# Mutating a minibinder against a tail assembly chaperone

The target was a tail assembly chaperone, or possibly one domain of it.

Target sequence: MGSTMAAPKKPQDHKPKSPKAEKIKISIGEGDDAREVEGFRITVNEITVEVEKDALNDWEFLEDVADLQNGDGAKSVSMSRRLFGDQYNTVKENFRDEKTGRVSSADFQEFVQAVLEAVPNS

Starting binder sequence: GKTLPEILAEESETFLRNAFKRGETASFVSFFAAAIVFYLKTQDGNYSAEIKEIRKLAREAVRAIRKAQ

Here is the predicted structure of the unmutated complex.
Amino acid sequence: MGSTMAAPKKPQDHKPKSPKAEKIKISIGEGDDAREVEGFRITVNEITVEVEKDALNDWEFLEDVADLQNGDGAKSVSMSRRLFGDQYNTVKENFRDEKTGRVSSADFQEFVQAVLEAVPNS
Amino acid sequence: GKTLPEILAEESETFLRNAFKRGETASFVSFFAAAIVFYLKTQDGNYSAEIKEIRKLAREAVRAIRKAQ
């Protein structure tokens, strides 16, 4: 369905400069296969993502870490895809320069870092 | 004996101690540390000490890298 709430007014007096995070349940799957998993709703610079708690609880994340330590910096992209899952392409588009069509690597990496840092302690 | 998060934390600390002389950038060091901290925060168990050390080592590495530039 579209919205779960009426068209709310944004609080215009308070512009968060720090990331915000809240614990949520995330629905995965459809129909009878739907299930809920733990995650976080994180907002950085007015961009909101939902990140599963277990997004990096993955043997392939450990492989990415090893590859990064051995100089394969491209594995930071693999980590970002793992972190955002199906949201990855939508999130990335926030950082596309309208004139050049290029995605700012610096701005996207800074955003991903801020998301990673926003997670509260378990 | 060691858990996988403990092993990862130790390897990450070693990497961070050597990041400056390996020629890593400040932005990469910060990103790497953030990813490890996220992983550790989301594991069962208490890895607060490891998180604190990783953050400390990342700050030290970033400072050294920026001072050399």

All structures and binding outcomes described here were predicted by computation, and none was measured in an experiment.

1. The first candidate changed the binder's second helix with S to L at position 27, S to E at 30 and A to L at 35, and predicted binding was reduced. Both leucines made firmer contacts than their predecessors, L27 with target A106 and Q109, and L35 with target M79 and L116. E30, like the serine, only grazed target Q113. The added packing did not explain the loss, and the starting design remained the template.

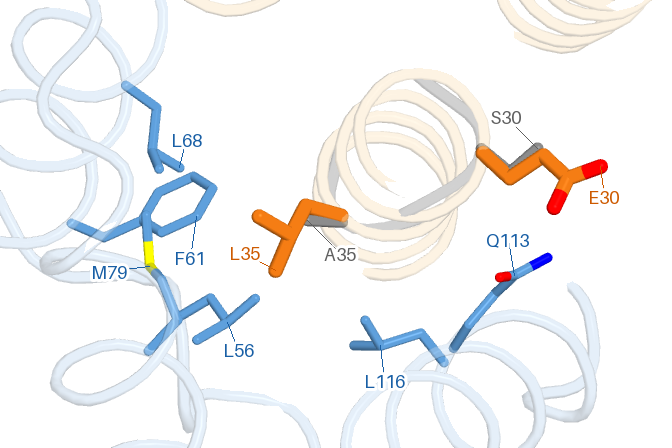
The binder mutations A to L at 35 and S to E at 30 are shown near target F61, M79, Q113 and L116, with old side chains gray, new ones orange and target residues blue. Throughout, dashed lines are the polar contacts of just the one model drawn; the text follows the consensus of the predictions, so the two can differ.

2. With K to T at position 41, also in helix 2, predicted affinity increased. The lysine had hydrogen-bonded to the backbone of target V119 and, through its own backbone, to target S122. Threonine gave up both bonds and rested against target P120, as binder V37 now did too. A compact side chain against the proline ring may have been worth more than bonds made by a flexible lysine. This became the template.

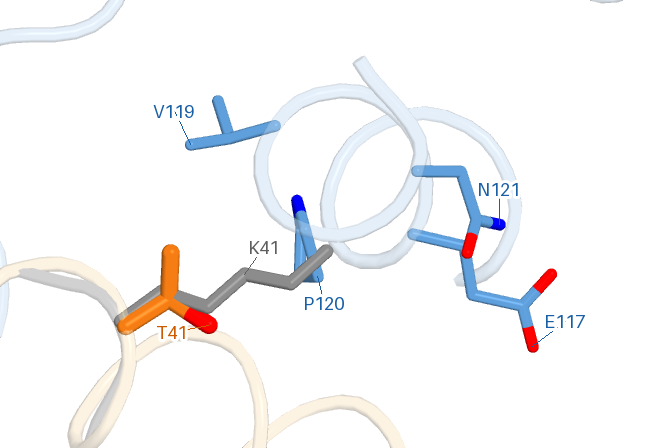
K to T at binder position 41, with target E117, V119, P120 and N121.

3. Mutating R to V at position 55, in helix 3, caused a large predicted loss. The arginine had hydrogen-bonded to target N121, and with valine the binder could no longer be placed reliably. Valine has neither the reach nor the donor groups for that bond, and it is a poorer helix former, so either effect could have contributed. R55 stayed.

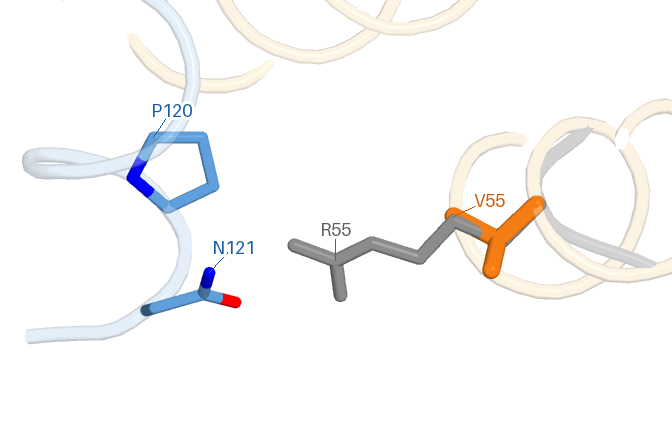
R to V at binder position 55, overlaid on the template's pose, with target P120 and N121.

4. Computed binding went down sharply with F to Y at position 15, S to Q at 30 and V to F at 37. In the template, F15 of helix 1 lay against target Q69, S30 brushed target Q113 and V37 met target P120. The candidate gave no dependable complex. A phenyl ring might have crowded the proline, but its effect could not be separated from the other two, and all three were dropped.

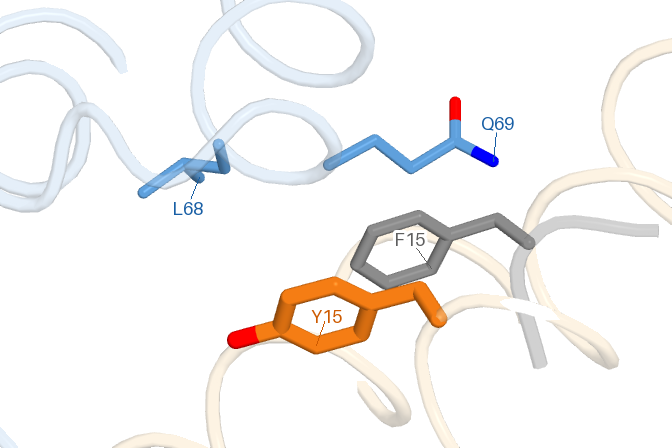
F to Y at binder position 15, with target L68 and Q69.

5. Next came L to F at position 8, A to R at 34 and Y to F at 39, which greatly reduced predicted binding. Binder L8 had contacted target L62 and V65, A34 had sat against L116 and E117, and Y39 had covered F61 and L62. The binding mode became uncertain, so there was no evidence that arginine could pair with E117. It may simply have been too large for the alanine's place. The template was kept.

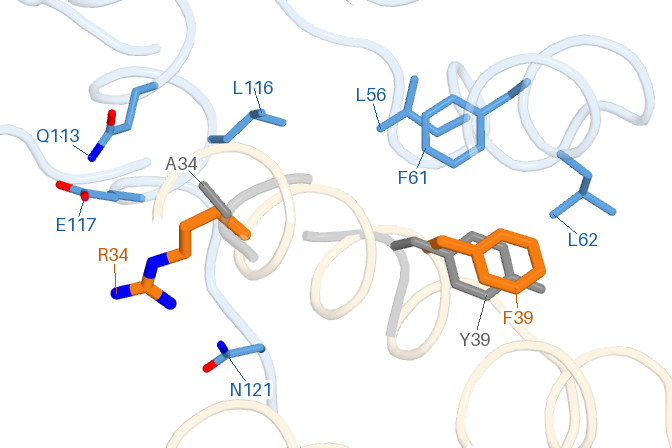
Y to F at binder position 39 and A to R at 34, with target F61, L62, L116 and E117.

6. Combining L to F at position 4, I to V at 36 and Y to H at 39 lowered predicted affinity substantially. F4 added target W59 to the leucine's contact with L62, and H39 kept target F61 and L62 while packing against L56 and bonding to its backbone. However, the shorter V36 lost target V65, and binder V37 and T41 left target P120. Those losses may have outweighed the additions, and the candidate was set aside.

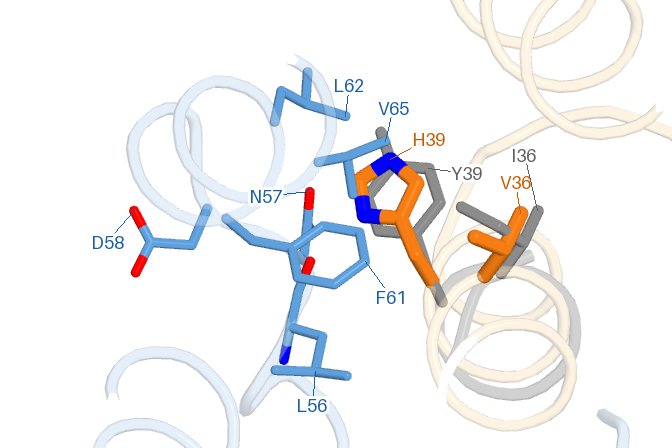
Y to H at binder position 39 and I to V at 36, with target L56, F61, L62 and V65.

7. On its own, T to E at position 42 produced a large predicted loss. The threonine, late in helix 2, had packed against target K53. Glutamate might seem a natural partner for lysine, but no convincing complex emerged. The target's F40, V119 and P120 also lie nearby, so a charge may have been poorly accommodated in these partly nonpolar surroundings. T42 was retained.

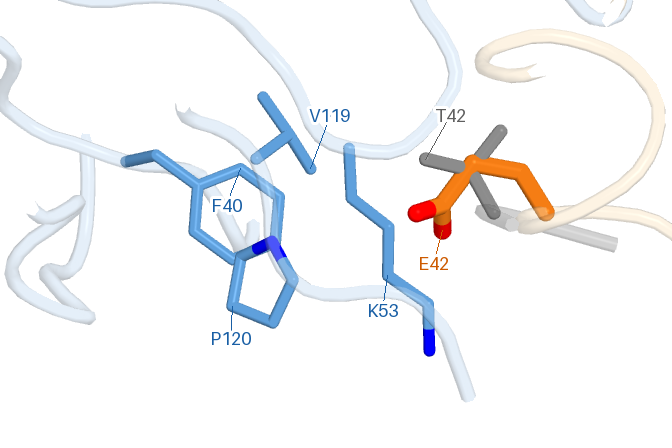
T to E at binder position 42, with target F40, K53, V119 and P120.

8. Predicted binding fell steeply with F to I at position 28, Y to M at 39 and T to L at 42. The original side chains had met target L68, the F61 and L62 pair, and K53, respectively. All three replacements were hydrophobic, yet the binder had no well-defined placement, suggesting that shape mattered as well as nonpolar character. None was carried forward.

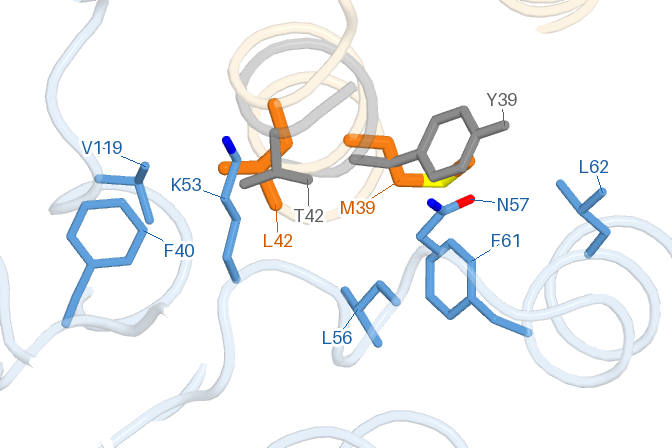
Y to M at binder position 39 and T to L at 42, with target K53, L56, F61 and L62.

9. The single mutation A to I at position 34 strongly decreased predicted affinity. Alanine had fitted against target L116 and E117, whereas isoleucine left the complex poorly determined. Where two helices approach closely, a bulky branched side chain can hold them apart. That reading also fitted the arginine of candidate 5, and the template kept its alanine.

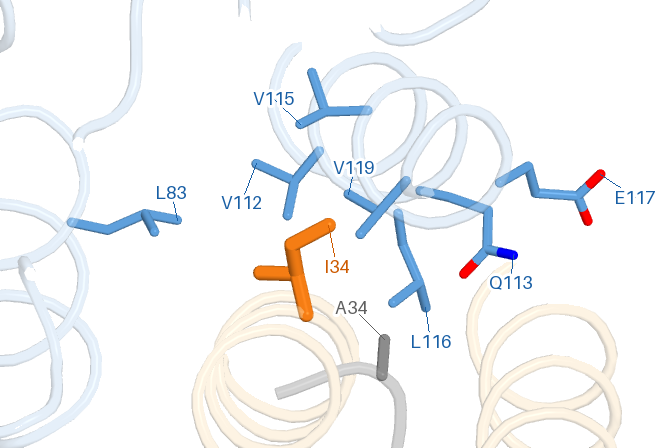
A to I at binder position 34, with target V112, Q113, L116 and E117.

10. R to D at position 22, F to V at 28 and Y to R at 39 together made computed binding go far down. Binder R22, in helix 1, had donated a hydrogen bond to the backbone of target Q69, which aspartate could not do. The other mutations shrank the side chain facing target L68 and put a charge where Y39 had met F61 and L62. With no reliable pose, the cause stayed unresolved, and the template stood.

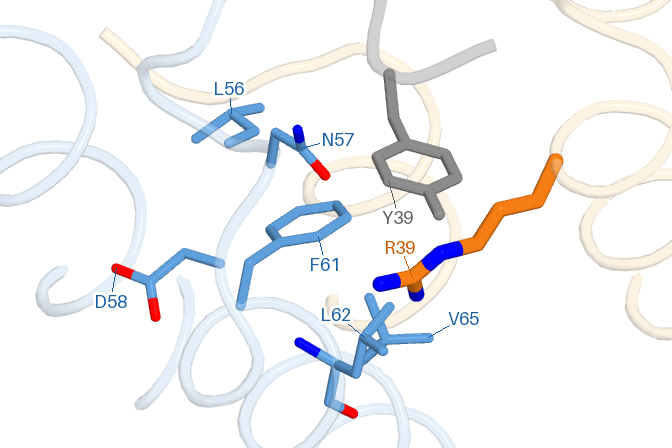
Y to R at binder position 39, overlaid on the template's pose, with target L56, F61, L62 and V65.

11. A large predicted loss followed F to L at position 15, F to M at 32 and Y to Q at 39. These removed the rings that had lain against target Q69, against V65 and Q69, and against F61 and L62, respectively. No trustworthy complex remained. The broad, rigid aromatic faces probably covered this target helix better than flexible side chains could, though none was tested alone. All three rings were retained.

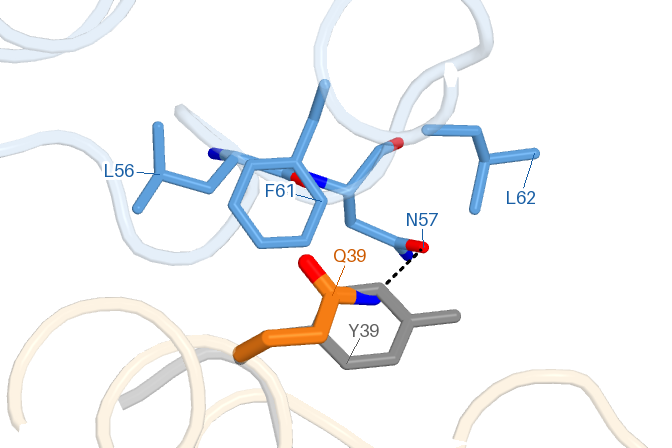
Y to Q at binder position 39, with target L56, N57, F61 and L62.

12. Predicted binding was improved by L to Q at position 4, F to T at 28 and T to R at 41. Q4 still contacted target L62, while T28 only skimmed target L68, which binder F32 now reached. R41 traded the threonine's P120 contact for hydrogen bonds to target N121 and the backbones of E117 and V119, also packing along V119 and N121. Binder S27 gained a bond to target Q109, and F31 reached target M79. Arginine's multiple donors plausibly suited the target's C-terminal loop, but the gain belonged to the whole set, which became the template.

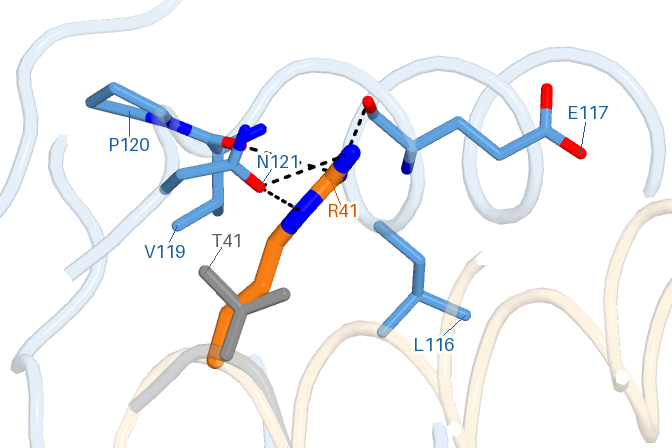
T to R at binder position 41, with target E117, V119, P120 and N121.

13. With T to E at position 14, A to S at 34 and I to V at 51, computed binding went up. S34 preserved the alanine's packing on target Q113, L116 and E117 and added a hydrogen bond to E117, apparently supplying a hydroxyl without much bulk. Binder G45 also gained a backbone bond to target S122. Positions 14 and 51, in helices 1 and 3, had no persistent target contact before or after, though indirect effects were possible. All three mutations entered the template.

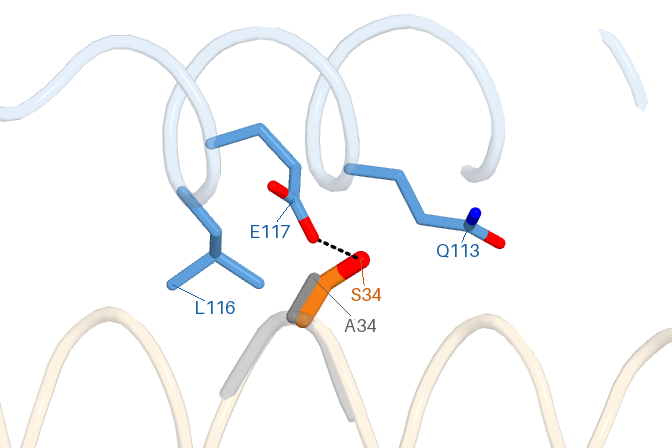
A to S at binder position 34, with target Q113, L116 and E117.

14. Predicted affinity decreased with Q to L at position 4, S to A at 12 and T to N at 28. The restored leucine made only glancing contact with target L62, and N28 sat more loosely on target L68 than the template's threonine. Position 12 remained marginal to target Q69, and binder G45 lost its bond to target S122. These loosened contacts may have added up, and the template was unchanged.

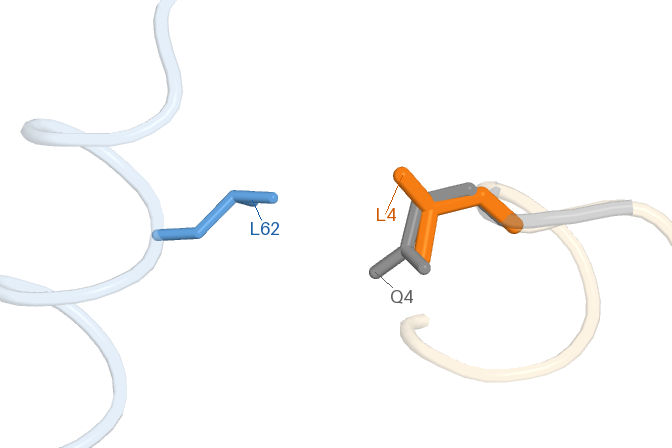
Q to L at binder position 4, with target L62.

15. A to S at position 35, R to M at 41 and Q to L at 43 reduced predicted binding markedly. S35 still met target F61, and L43, in the loop after helix 2, packed more firmly on target N57. M41 lay against target P120 but lacked the arginine's hydrogen bonds, while binder F31 lost target Q109 and Q113. A new salt bridge from binder D44 to target K53 apparently did not compensate. Since T41 had also done without those bonds, their absence need not have been the whole cause. The candidate was dropped.

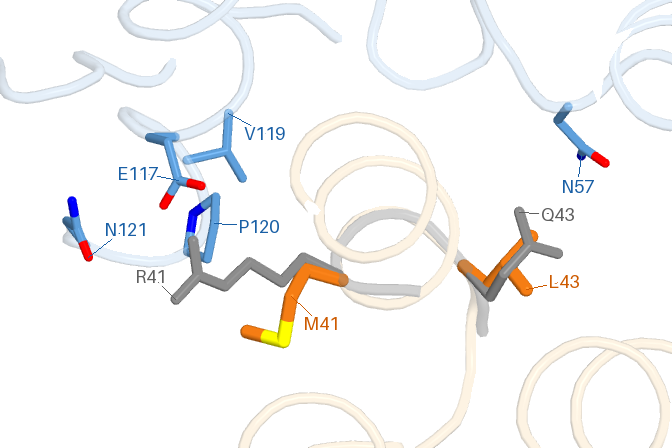
R to M at binder position 41 and Q to L at 43, with target N57, E117, V119, P120 and N121.

16. Computed binding went down heavily with R to L at position 22, F to H at 31 and Y to L at 39. Binder F31 had nestled among target S76, M79, Q109, V112, Q113 and L116, where a smaller, polar ring would probably fit less well. The leucines also removed the side chain bonding to target Q69 and the ring covering F61 and L62. The pose was too uncertain to distinguish these effects, and nothing was kept.

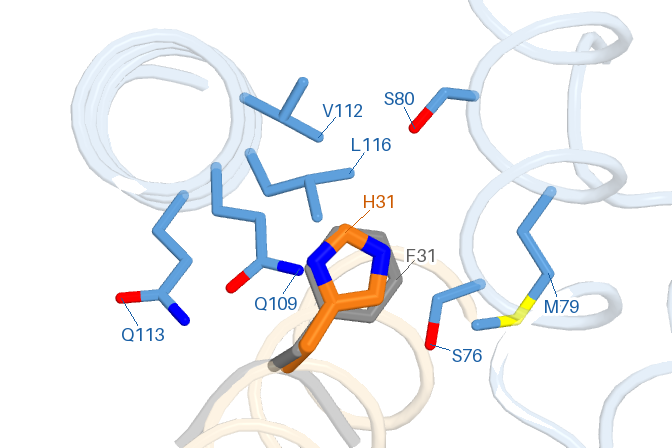
F to H at binder position 31, with target S76, M79, Q109, V112, Q113 and L116.

17. Introducing S to N at position 30, A to K at 33 and T to W at 42 gave a large predicted loss. N30 stayed peripheral to target Q113, K33 turned a faint contact with target E117 into a salt bridge, and W42 spread from target K53 onto F40 and P120. Meanwhile, binder F31, R41 and G45 lost contacts with target Q113, N121 and S122, respectively. The new side chains may have displaced established interactions, and the template was retained.

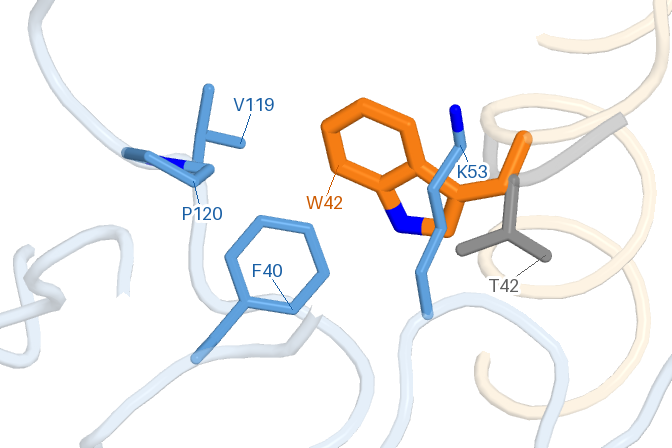
T to W at binder position 42, with target F40, K53, V119 and P120.

Candidate 13 was the best design overall, with a confidently modelled interface and predicted binding far better than at the start. It carried L to Q at position 4, T to E at 14, F to T at 28, A to S at 34, K to R at 41 and I to V at 51.

Final binder sequence: GKTQPEILAEESEEFLRNAFKRGETASTVSFFASAIVFYLRTQDGNYSAEVKEIRKLAREAVRAIRKAQ

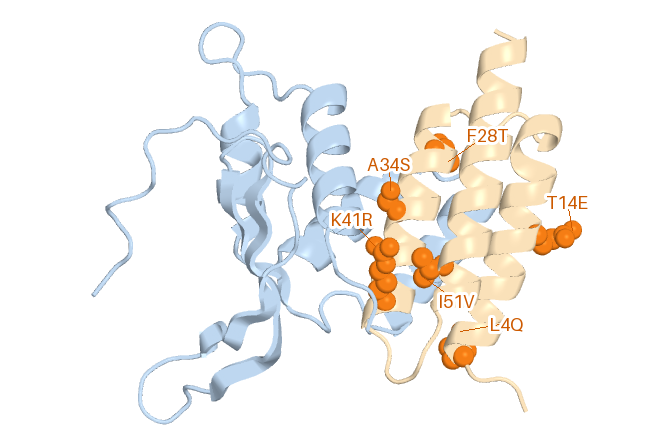
The whole final complex, with the target pale blue, the binder pale orange and side chains that differ from the start as orange spheres.

For this target, the predictions favored an aromatic core on the binder's second helix. F31 sat among target M79, V112 and L116, F32 lay on V65, L68 and Q69, and Y39 covered F61 and L62. F38, never mutated, contacted target V51, L56, L83, L116 and V119. Binder L8, F15 and I36 extended the packing along target L62, Q69 and V65. Every candidate replacing Y39 suffered a large predicted loss, although each carried other mutations too.

Around that core, the predictions favored a small residue at binder position 34, alanine or a serine bonding to target E117, and threonine at 42 against target K53. Long hydrogen-bond donors suited the edges, with R22 at the backbone of target Q69, R41 at the C-terminal loop and R55, which finally formed a salt bridge with target E117. Binder positions 4 and 28 tolerated glutamine and threonine in place of hydrophobic residues. The clearest things to avoid, each tested alone, were isoleucine at 34, glutamate at 42 and valine at 55. Extra packing or a new salt bridge did not ensure a predicted gain, particularly when established contacts were lost.